Engineer: A methionine sits in a loop of this site, beside a proline. What protein is it part of?

Analyst: A DUF1934 domain-containing protein from Streptococcus, and the binder is a nanobody. Every structure and outcome here is a computed prediction, untested by experiment.

Engineer: The target sequence is: MKIKLENTITIDNQIDVITEEYEAEWVKKGDIHYFSYSNNEKEKVVIKYKENELVMSRFSSPTSVMRFRLKNYDNAKIATPMGLQNLVTKTNHLEMDVQHKKIFLHYDLLIEPETDNILASYQLLLNWFD

The starting nanobody is: QVQLQESGGGLVQAGGSLRLSCTYSGQSFNILLMGWFRQAPGKERETVATIPSIGDRPQYADAVKGRFTISRDNAKDTVYLEMNSLKPEDTAVYYCASLSLRPSPRFTVNWGQGTQVTVSS

This is the structural model for those sequences.
Amino acid sequence: MKIKLENTITIDNQIDVITEEYEAEWVKKGDIHYFSYSNNEKEKVVIKYKENELVMSRFSSPTSVMRFRLKNYDNAKIATPMGLQNLVTKTNHLEMDVQHKKIFLHYDLLIEPETDNILASYQLLLNWFD
Amino acid sequence: QVQLQESGGGLVQAGGSLRLSCTYSGQSFNILLMGWFRQAPGKERETVATIPSIGDRPQYADAVKGRFTISRDNAKDTVYLEMNSLKPEDTAVYYCASLSLRPSPRFTVNWGQGTQVTVSS
Repeated sequence: MKIKLENTITIDNQIDVITEEYEAEWVKKGDIHYFSYSNNEKEKVVIKYKENELVMSRFSSPTSVMRFRLKNYDNAKIATPMGLQNLVTKTNHLEMDVQHKKIFLHYDLLIEPETDNILASYQLLLNWFD
Repeated sequence: QVQLQESGGGLVQAGGSLRLSCTYSGQSFNILLMGWFRQAPGKERETVATIPSIGDRPQYADAVKGRFTISRDNAKDTVYLEMNSLKPEDTAVYYCASLSLRPSPRFTVNWGQGTQVTVSS
């Protein structure tokens, strides 16, 4: 099956839209959904969705992990060539529509929780299909 | 693309001071962090200090805390490293780097060419 990711990114009033499509696997274990695919850098990506929480793991060296809980601040550990960066997500919207096979995730990326110092804002639409 | 130019390296006696400068140009709107890194012969490149583009929360490696100060001057598109109480173990090539945000929250790093700092005993 396939997964399509449309990511709208806003940095300092500049907007960029990136669309990616991958061959993917979907597994449901109870009320937990797992999506997995290999990205263009040949890194495995696993998205775990349960209720009002999404965890995205990118198996870089070291592994990158971003956590998103609706209306919360969470940790984002992201591998970069400057080392592992400890950042923060603020999740403004998170919704799964299983009937229409969509996940909506809107979040801000910050350096510190509970500040107005937003590095970037993301609107991610994830759609899976055969 | 961001271009980085370091200056201010050289030879200094132990206990002395140096100030490194890094001027950046090109696309800077998506720079999240600037930093100084160093690589001694036979060792891996290591973080020395970083400073965010927003706010004023520098971070330092333990080995340089209290001796080094990172700062920035946004009007001059320049980041500085003030190095005090220098020790022979601070001898290395010092690199300026920028961390830029990319889509799918990935980051791109741009490196300067490096400037040699040599601390004699």

Where do they meet?

Analyst: Numbering each chain sequentially, without an antibody scheme, the binder's framework Phe37 and CDR3 residues Ala97, Leu99 and Val109 surround that methionine, target Met82. CDR3 also covers hydrophobic strand residues, while CDR1 and CDR2 lie near target Leu119 and Ile111.

Engineer: What does p.Ser104Asp + p.Val109Ala do in CDR3?

Analyst: Predicted binding is essentially unchanged, so the start remains the working design. Binder Ser104 hydrogen-bonds to target Glu20, whereas aspartate puts like charges together, apparently at little net cost. Alanine keeps valine's contacts with target Pro81 and Met82.

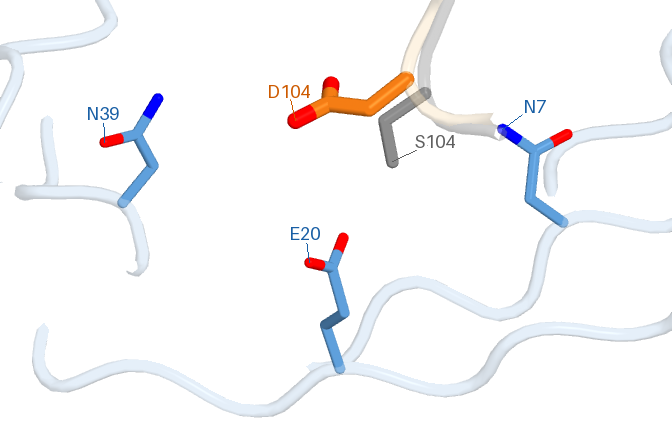
The p.Ser104Asp edit near target Asn7, Glu20 and Asn39, with the old side chain gray, the new one orange and target residues blue. The close-ups each come from a single predicted structure, whose polar contacts are dashed; some don't hold up in repeat predictions, and the text doesn't count them.

Engineer: And p.Arg106Val + p.Val109Leu, in the same loop?

Analyst: That pair is expected to reduce affinity and is dropped. Valine cannot make binder Arg106's salt bridge to target Glu41, and leucine adds bulk where Val109 meets the target's Met82 loop. Either could matter, but the variant has no reliable pose to inspect.

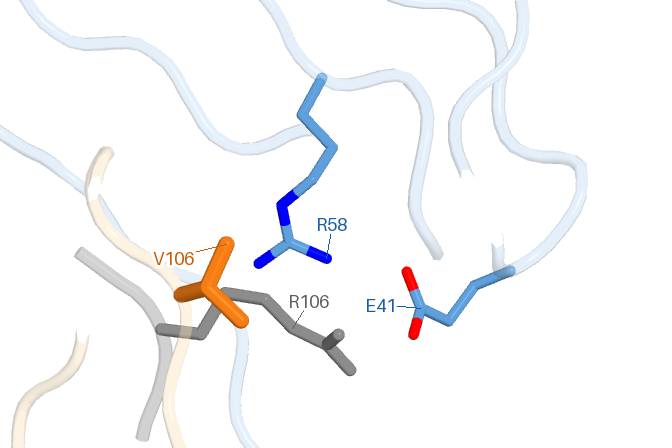
The p.Arg106Val edit with target Glu41 and Arg58.

Engineer: How about p.Phe29Asp + p.Ala97Val, in CDR1 and CDR3?

Analyst: They are predicted to diminish binding, so neither stays. Binder Phe29 rests against target Gln14, while aspartate only grazes target Asp12, an unpromising neighbour for another acid. Valine retains the contact with target Met82, though its extra bulk could contribute.

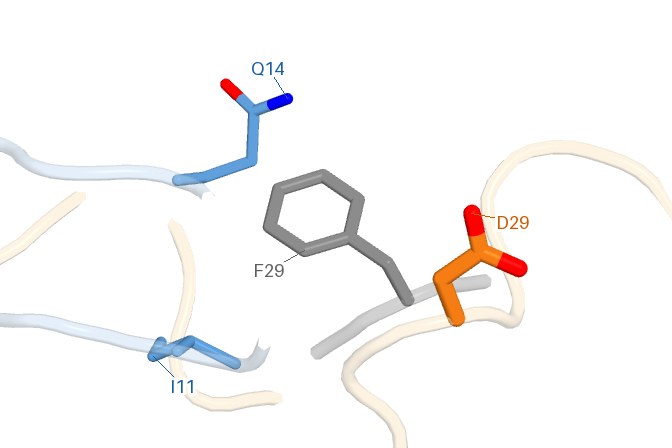
The p.Phe29Asp edit with target Ile11 and Gln14.

Engineer: What comes of p.Leu33Phe + p.Phe107Tyr, also in CDR1 and CDR3?

Analyst: Expected affinity holds level, and the working design stands. Binder Leu33 hardly reaches target Gln85, but phenylalanine lies against Gln85, Leu87 and Ile111. Tyr107 keeps target Thr80 and trades Ile78 for Pro81. Binder Ala97 loses target Met82 and Ser104 loses its hydrogen bond, so gains and losses may cancel.

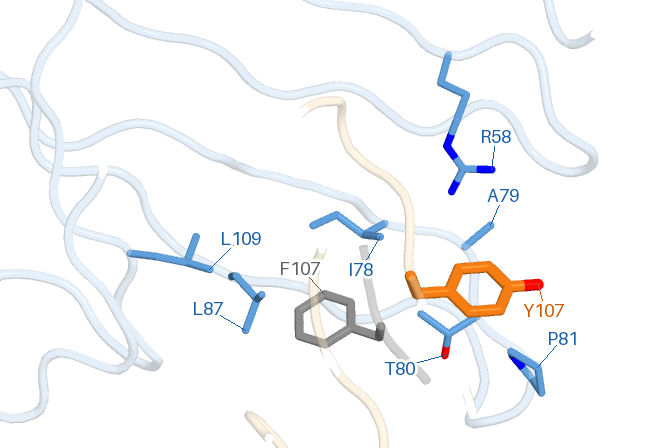
The p.Phe107Tyr edit among target Ile78, Thr80, Pro81 and Leu87.

Engineer: What about p.Pro52Arg + p.Pro105Gly, in CDR2 and CDR3?

Analyst: This is predicted to boost binding greatly, and it becomes the working design. Binder Pro52 leans on target Ile111; arginine reaches out to hydrogen-bond with the backbone of target Asn86. Gly105 gives up proline's contact with target Met66 and only brushes Tyr122.

The pose moves, taking binder Leu32 from target Leu119 to Gln85, Leu87 and Ile111. Binder Phe29 leaves target Gln14, and binder Arg57 loses its salt bridge to target Glu112. Removing rigid prolines may let the loops settle better, but the edits' effects cannot be separated.

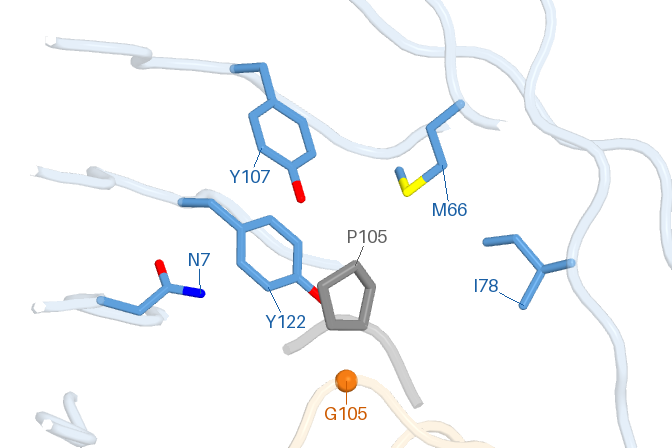
The p.Pro105Gly edit with target Met66, Ile78 and Tyr122.

Engineer: From there, what does p.Arg106Leu + p.Phe107Arg do to CDR3?

Analyst: A steep reduction in affinity is expected, and the pair is discarded. In the working design, binder Arg106 pairs with target Glu41 and Glu43, although target Arg58 is close, and Phe107 nestles against target Ile78, Thr80 and Leu87. Removing charge from an acidic spot and adding it to a largely hydrophobic one plausibly hurts, but the variant's pose is too uncertain to say.

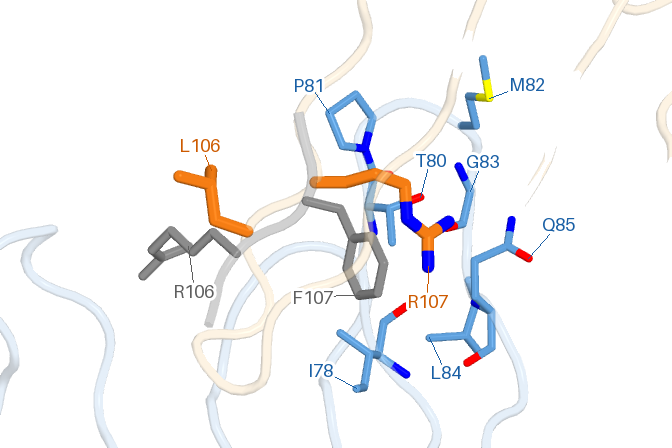
The p.Arg106Leu + p.Phe107Arg variant laid onto the earlier pose, near target Ile78, Thr80 and Met82.

Engineer: And p.Ser53Tyr + p.Gly105Lys, in CDR2 and CDR3?

Analyst: Predicted binding diminishes, so both are set aside. Binder Ser53 skims target Ile111, and tyrosine finds no lasting partner. Lysine fills out toward target Asn7 and Tyr122, and binder Arg57 regains target Glu112. These added contacts don't explain the decline; losing glycine's flexibility might.

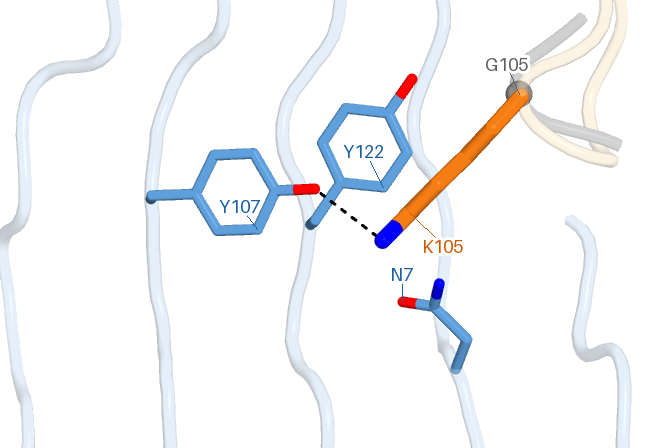
The p.Gly105Lys edit with target Asn7, Tyr107 and Tyr122.

Engineer: How does p.Gly55Asn + p.Leu101Ile fare in those same loops?

Analyst: It is expected to reduce affinity sharply and is not kept. Asn55 turns a faint contact with target Glu112 into a hydrogen bond, and Ile101 meets target Ile11 and Leu119 just as leucine does. The contacts offer no explanation. Branching nearer the backbone, or replacing glycine, could strain a loop.

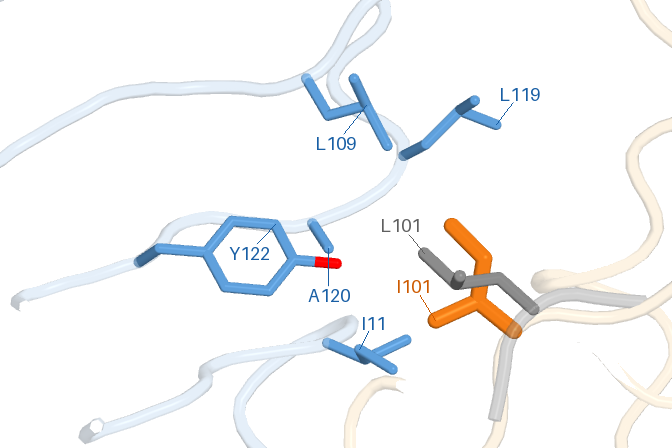
The p.Leu101Ile edit among target Ile11, Leu109, Leu119 and Tyr122.

Engineer: What happens with p.Phe29Tyr + p.Leu101Gly, in CDR1 and CDR3?

Analyst: The pair is predicted to diminish binding severely, leaving the working design as it is. Binder Phe29 and Leu101 both cover target Ile11, and Leu101 also covers Leu119. Tyrosine merely grazes target Gln14, and glycine target Tyr122. The binder shifts, and despite new contacts elsewhere, its Leu32 leaves target Gln85, Leu87 and Ile111. Lost hydrophobic burial is a likely cause.

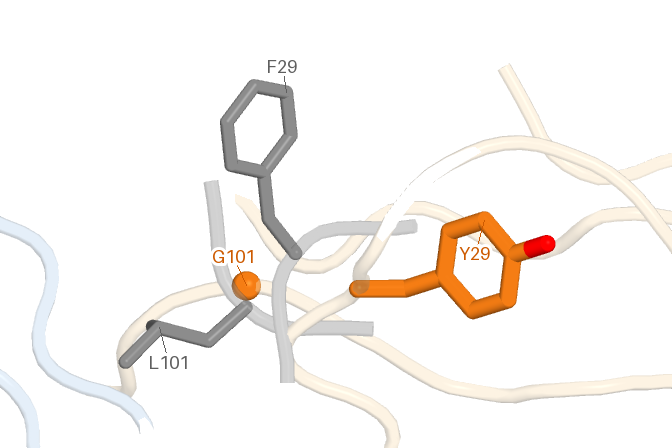
The p.Phe29Tyr + p.Leu101Gly edits, with the old binder laid onto the new pose and no target residue close enough to draw.

Engineer: What of p.Pro103Arg + p.Ser104Arg, side by side in CDR3?

Analyst: These are expected to enhance affinity, and both enter the working design. Binder Pro103 simply touches target Asp16, while arginine forms a salt bridge with it and lies along target Gln14. Ser104 scarcely reaches target Ile18; Arg104 rests on Ile18 and Asp16, with a backbone hydrogen bond to the latter. Binder Arg57 also recovers target Glu112. Long, positive side chains seem to suit this acidic strand.

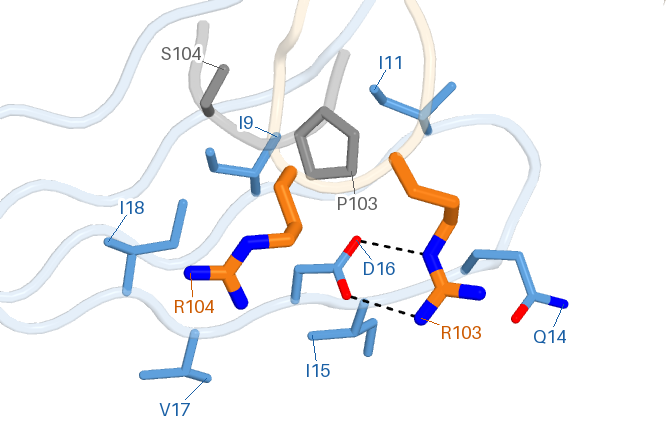
The p.Pro103Arg + p.Ser104Arg edits along target Gln14, Asp16 and Ile18.

Engineer: And p.Leu33Glu + p.Val109Ala, in CDR1 and CDR3?

Analyst: A boost in binding is predicted, so both carry forward. Binder residue 33 exchanges contact with target Met82 for a hydrogen bond to target Gln85, whose amide now bonds to binder Arg52 too. Ala109 still touches target Pro81 and Met82. The polar network is a plausible cause, though neither edit appears alone.

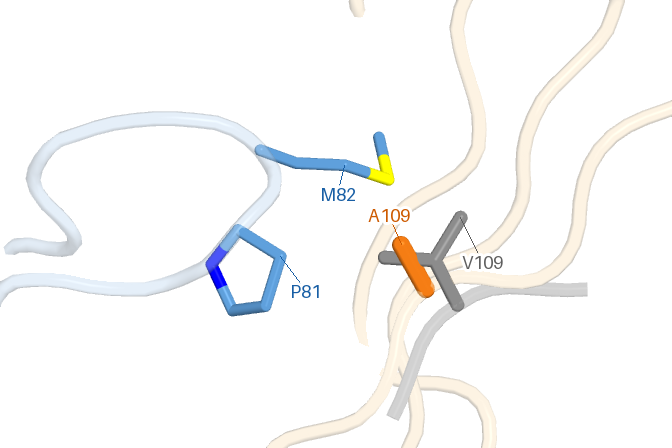
The p.Val109Ala edit beside target Pro81 and Met82.

Engineer: What does p.Arg52Tyr + p.Arg104Ser give, in CDR2 and CDR3?

Analyst: Expected affinity is reduced, and the arginines stay. Tyr52 lies against target Leu87 and Ile111 but lacks arginine's hydrogen bonds to target Gln85 and Asn86. Ser104 loses target Asp16 and hardly reaches Ile18. Binder Phe29, Leu101 and Arg103 also shed contacts, suggesting a wider loosening.

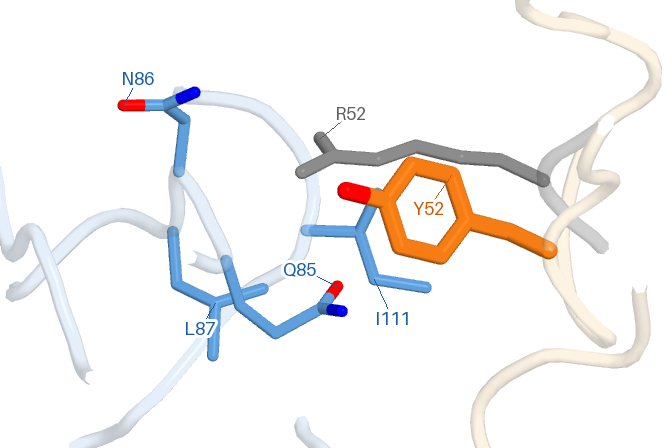
The p.Arg52Tyr edit with target Gln85, Asn86, Leu87 and Ile111.

Engineer: How about p.Arg103Gln + p.Arg104Tyr in CDR3?

Analyst: Binding is predicted to diminish greatly, so the pair goes no further. Both binder residues leave target Asp16 as the pose changes. Gln103 hydrogen-bonds to target Glu20, and Tyr104 to target Tyr37 while touching Leu5, Asn7 and Met56. Binder Arg52 also loses the target's Asn86 backbone. The new contacts apparently cannot replace the old ones.

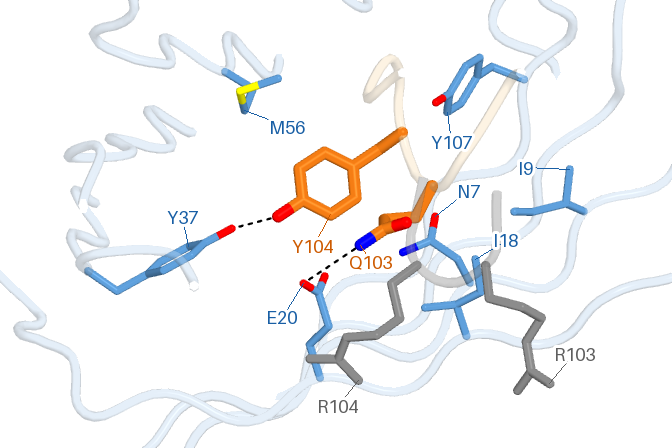
The p.Arg103Gln + p.Arg104Tyr edits, with the old binder laid onto the new pose, near target Asn7, Ile18, Glu20 and Tyr37.

Engineer: And p.Leu32Phe + p.Pro58Thr, in CDR1 and CDR2?

Analyst: No real change in affinity is expected, and neither is adopted. Phenylalanine keeps leucine's contacts with target Leu87, Ile111 and Leu119 and adds Gln85, so this patch seems to accept either hydrophobic shape. Binder residue 58 has no consistent partner before or after.

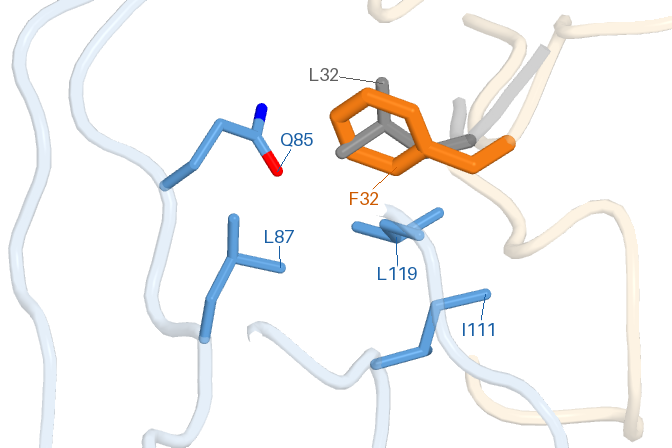
The p.Leu32Phe edit among target Gln85, Leu87, Ile111 and Leu119.

Engineer: What about p.Asn30Ser + p.Leu32Lys, both in CDR1?

Analyst: They are predicted to diminish binding and are left out. Serine loses asparagine's light touch on target Ile11 and Asp12. Lysine keeps target Leu119 but abandons Leu87 and Ile111, probably because its charge suits that greasy patch poorly. Binder Phe29 also loses target Asp12, and Arg103 its hydrogen bond to target Gln14.

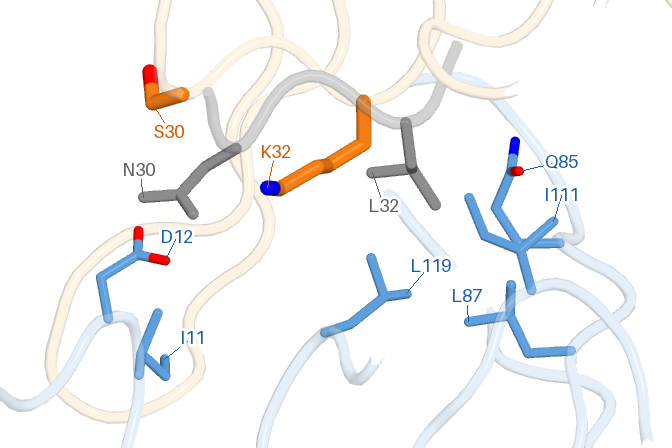
The p.Asn30Ser + p.Leu32Lys edits near target Ile11, Asp12, Leu87, Ile111 and Leu119.

Engineer: Which design comes out best overall?

Analyst: The one carrying p.Leu33Glu + p.Pro52Arg + p.Pro103Arg + p.Ser104Arg + p.Pro105Gly + p.Val109Ala. Its interface is modelled with confidence, and it is predicted to bind far better than the start.

Its sequence is: QVQLQESGGGLVQAGGSLRLSCTYSGQSFNILEMGWFRQAPGKERETVATIRSIGDRPQYADAVKGRFTISRDNAKDTVYLEMNSLKPEDTAVYYCASLSLRRRGRFTANWGQGTQVTVSS

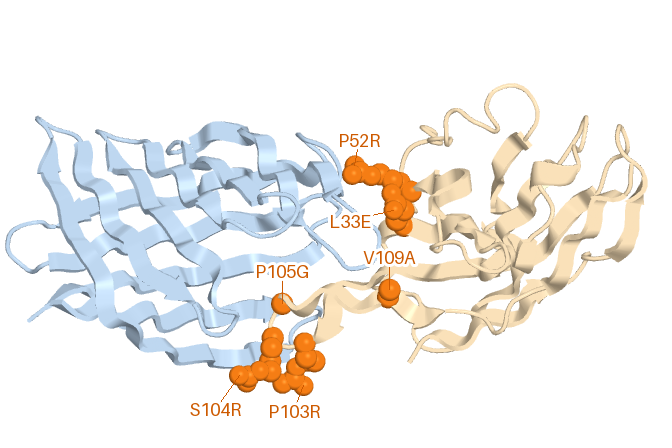
The final complex, with the target pale blue, the binder pale orange and side chains that differ from the start as orange spheres.

Engineer: So what does this target want from a binder?

Analyst: The predictions favor hydrophobic cover bordered by well-matched polar contacts, though paired edits leave individual credit uncertain. Binder Phe37, Ala97, Leu99 and a small residue at 109 enclose target Met82. Leucine or phenylalanine at binder 32 covers target Leu87, Ile111 and Leu119. Binder Leu101 covers target Ile11 and Leu119, and an aromatic ring at 107 lies by target Thr80.

Around them, the predictions favor binder Glu33 and Arg52 bonding to target Gln85, with Arg52 also reaching the Asn86 backbone. They favor arginines at binder 103 and 104 beside target Asp16, and glycine at 105.

They argue against charge at binder 32 or 107, and against replacing binder Phe29, Leu101 or any of Arg52, Arg103, Arg104 and Arg106. Extra contacts alone are a poor guide, since several variants gain them and are still predicted to bind less well.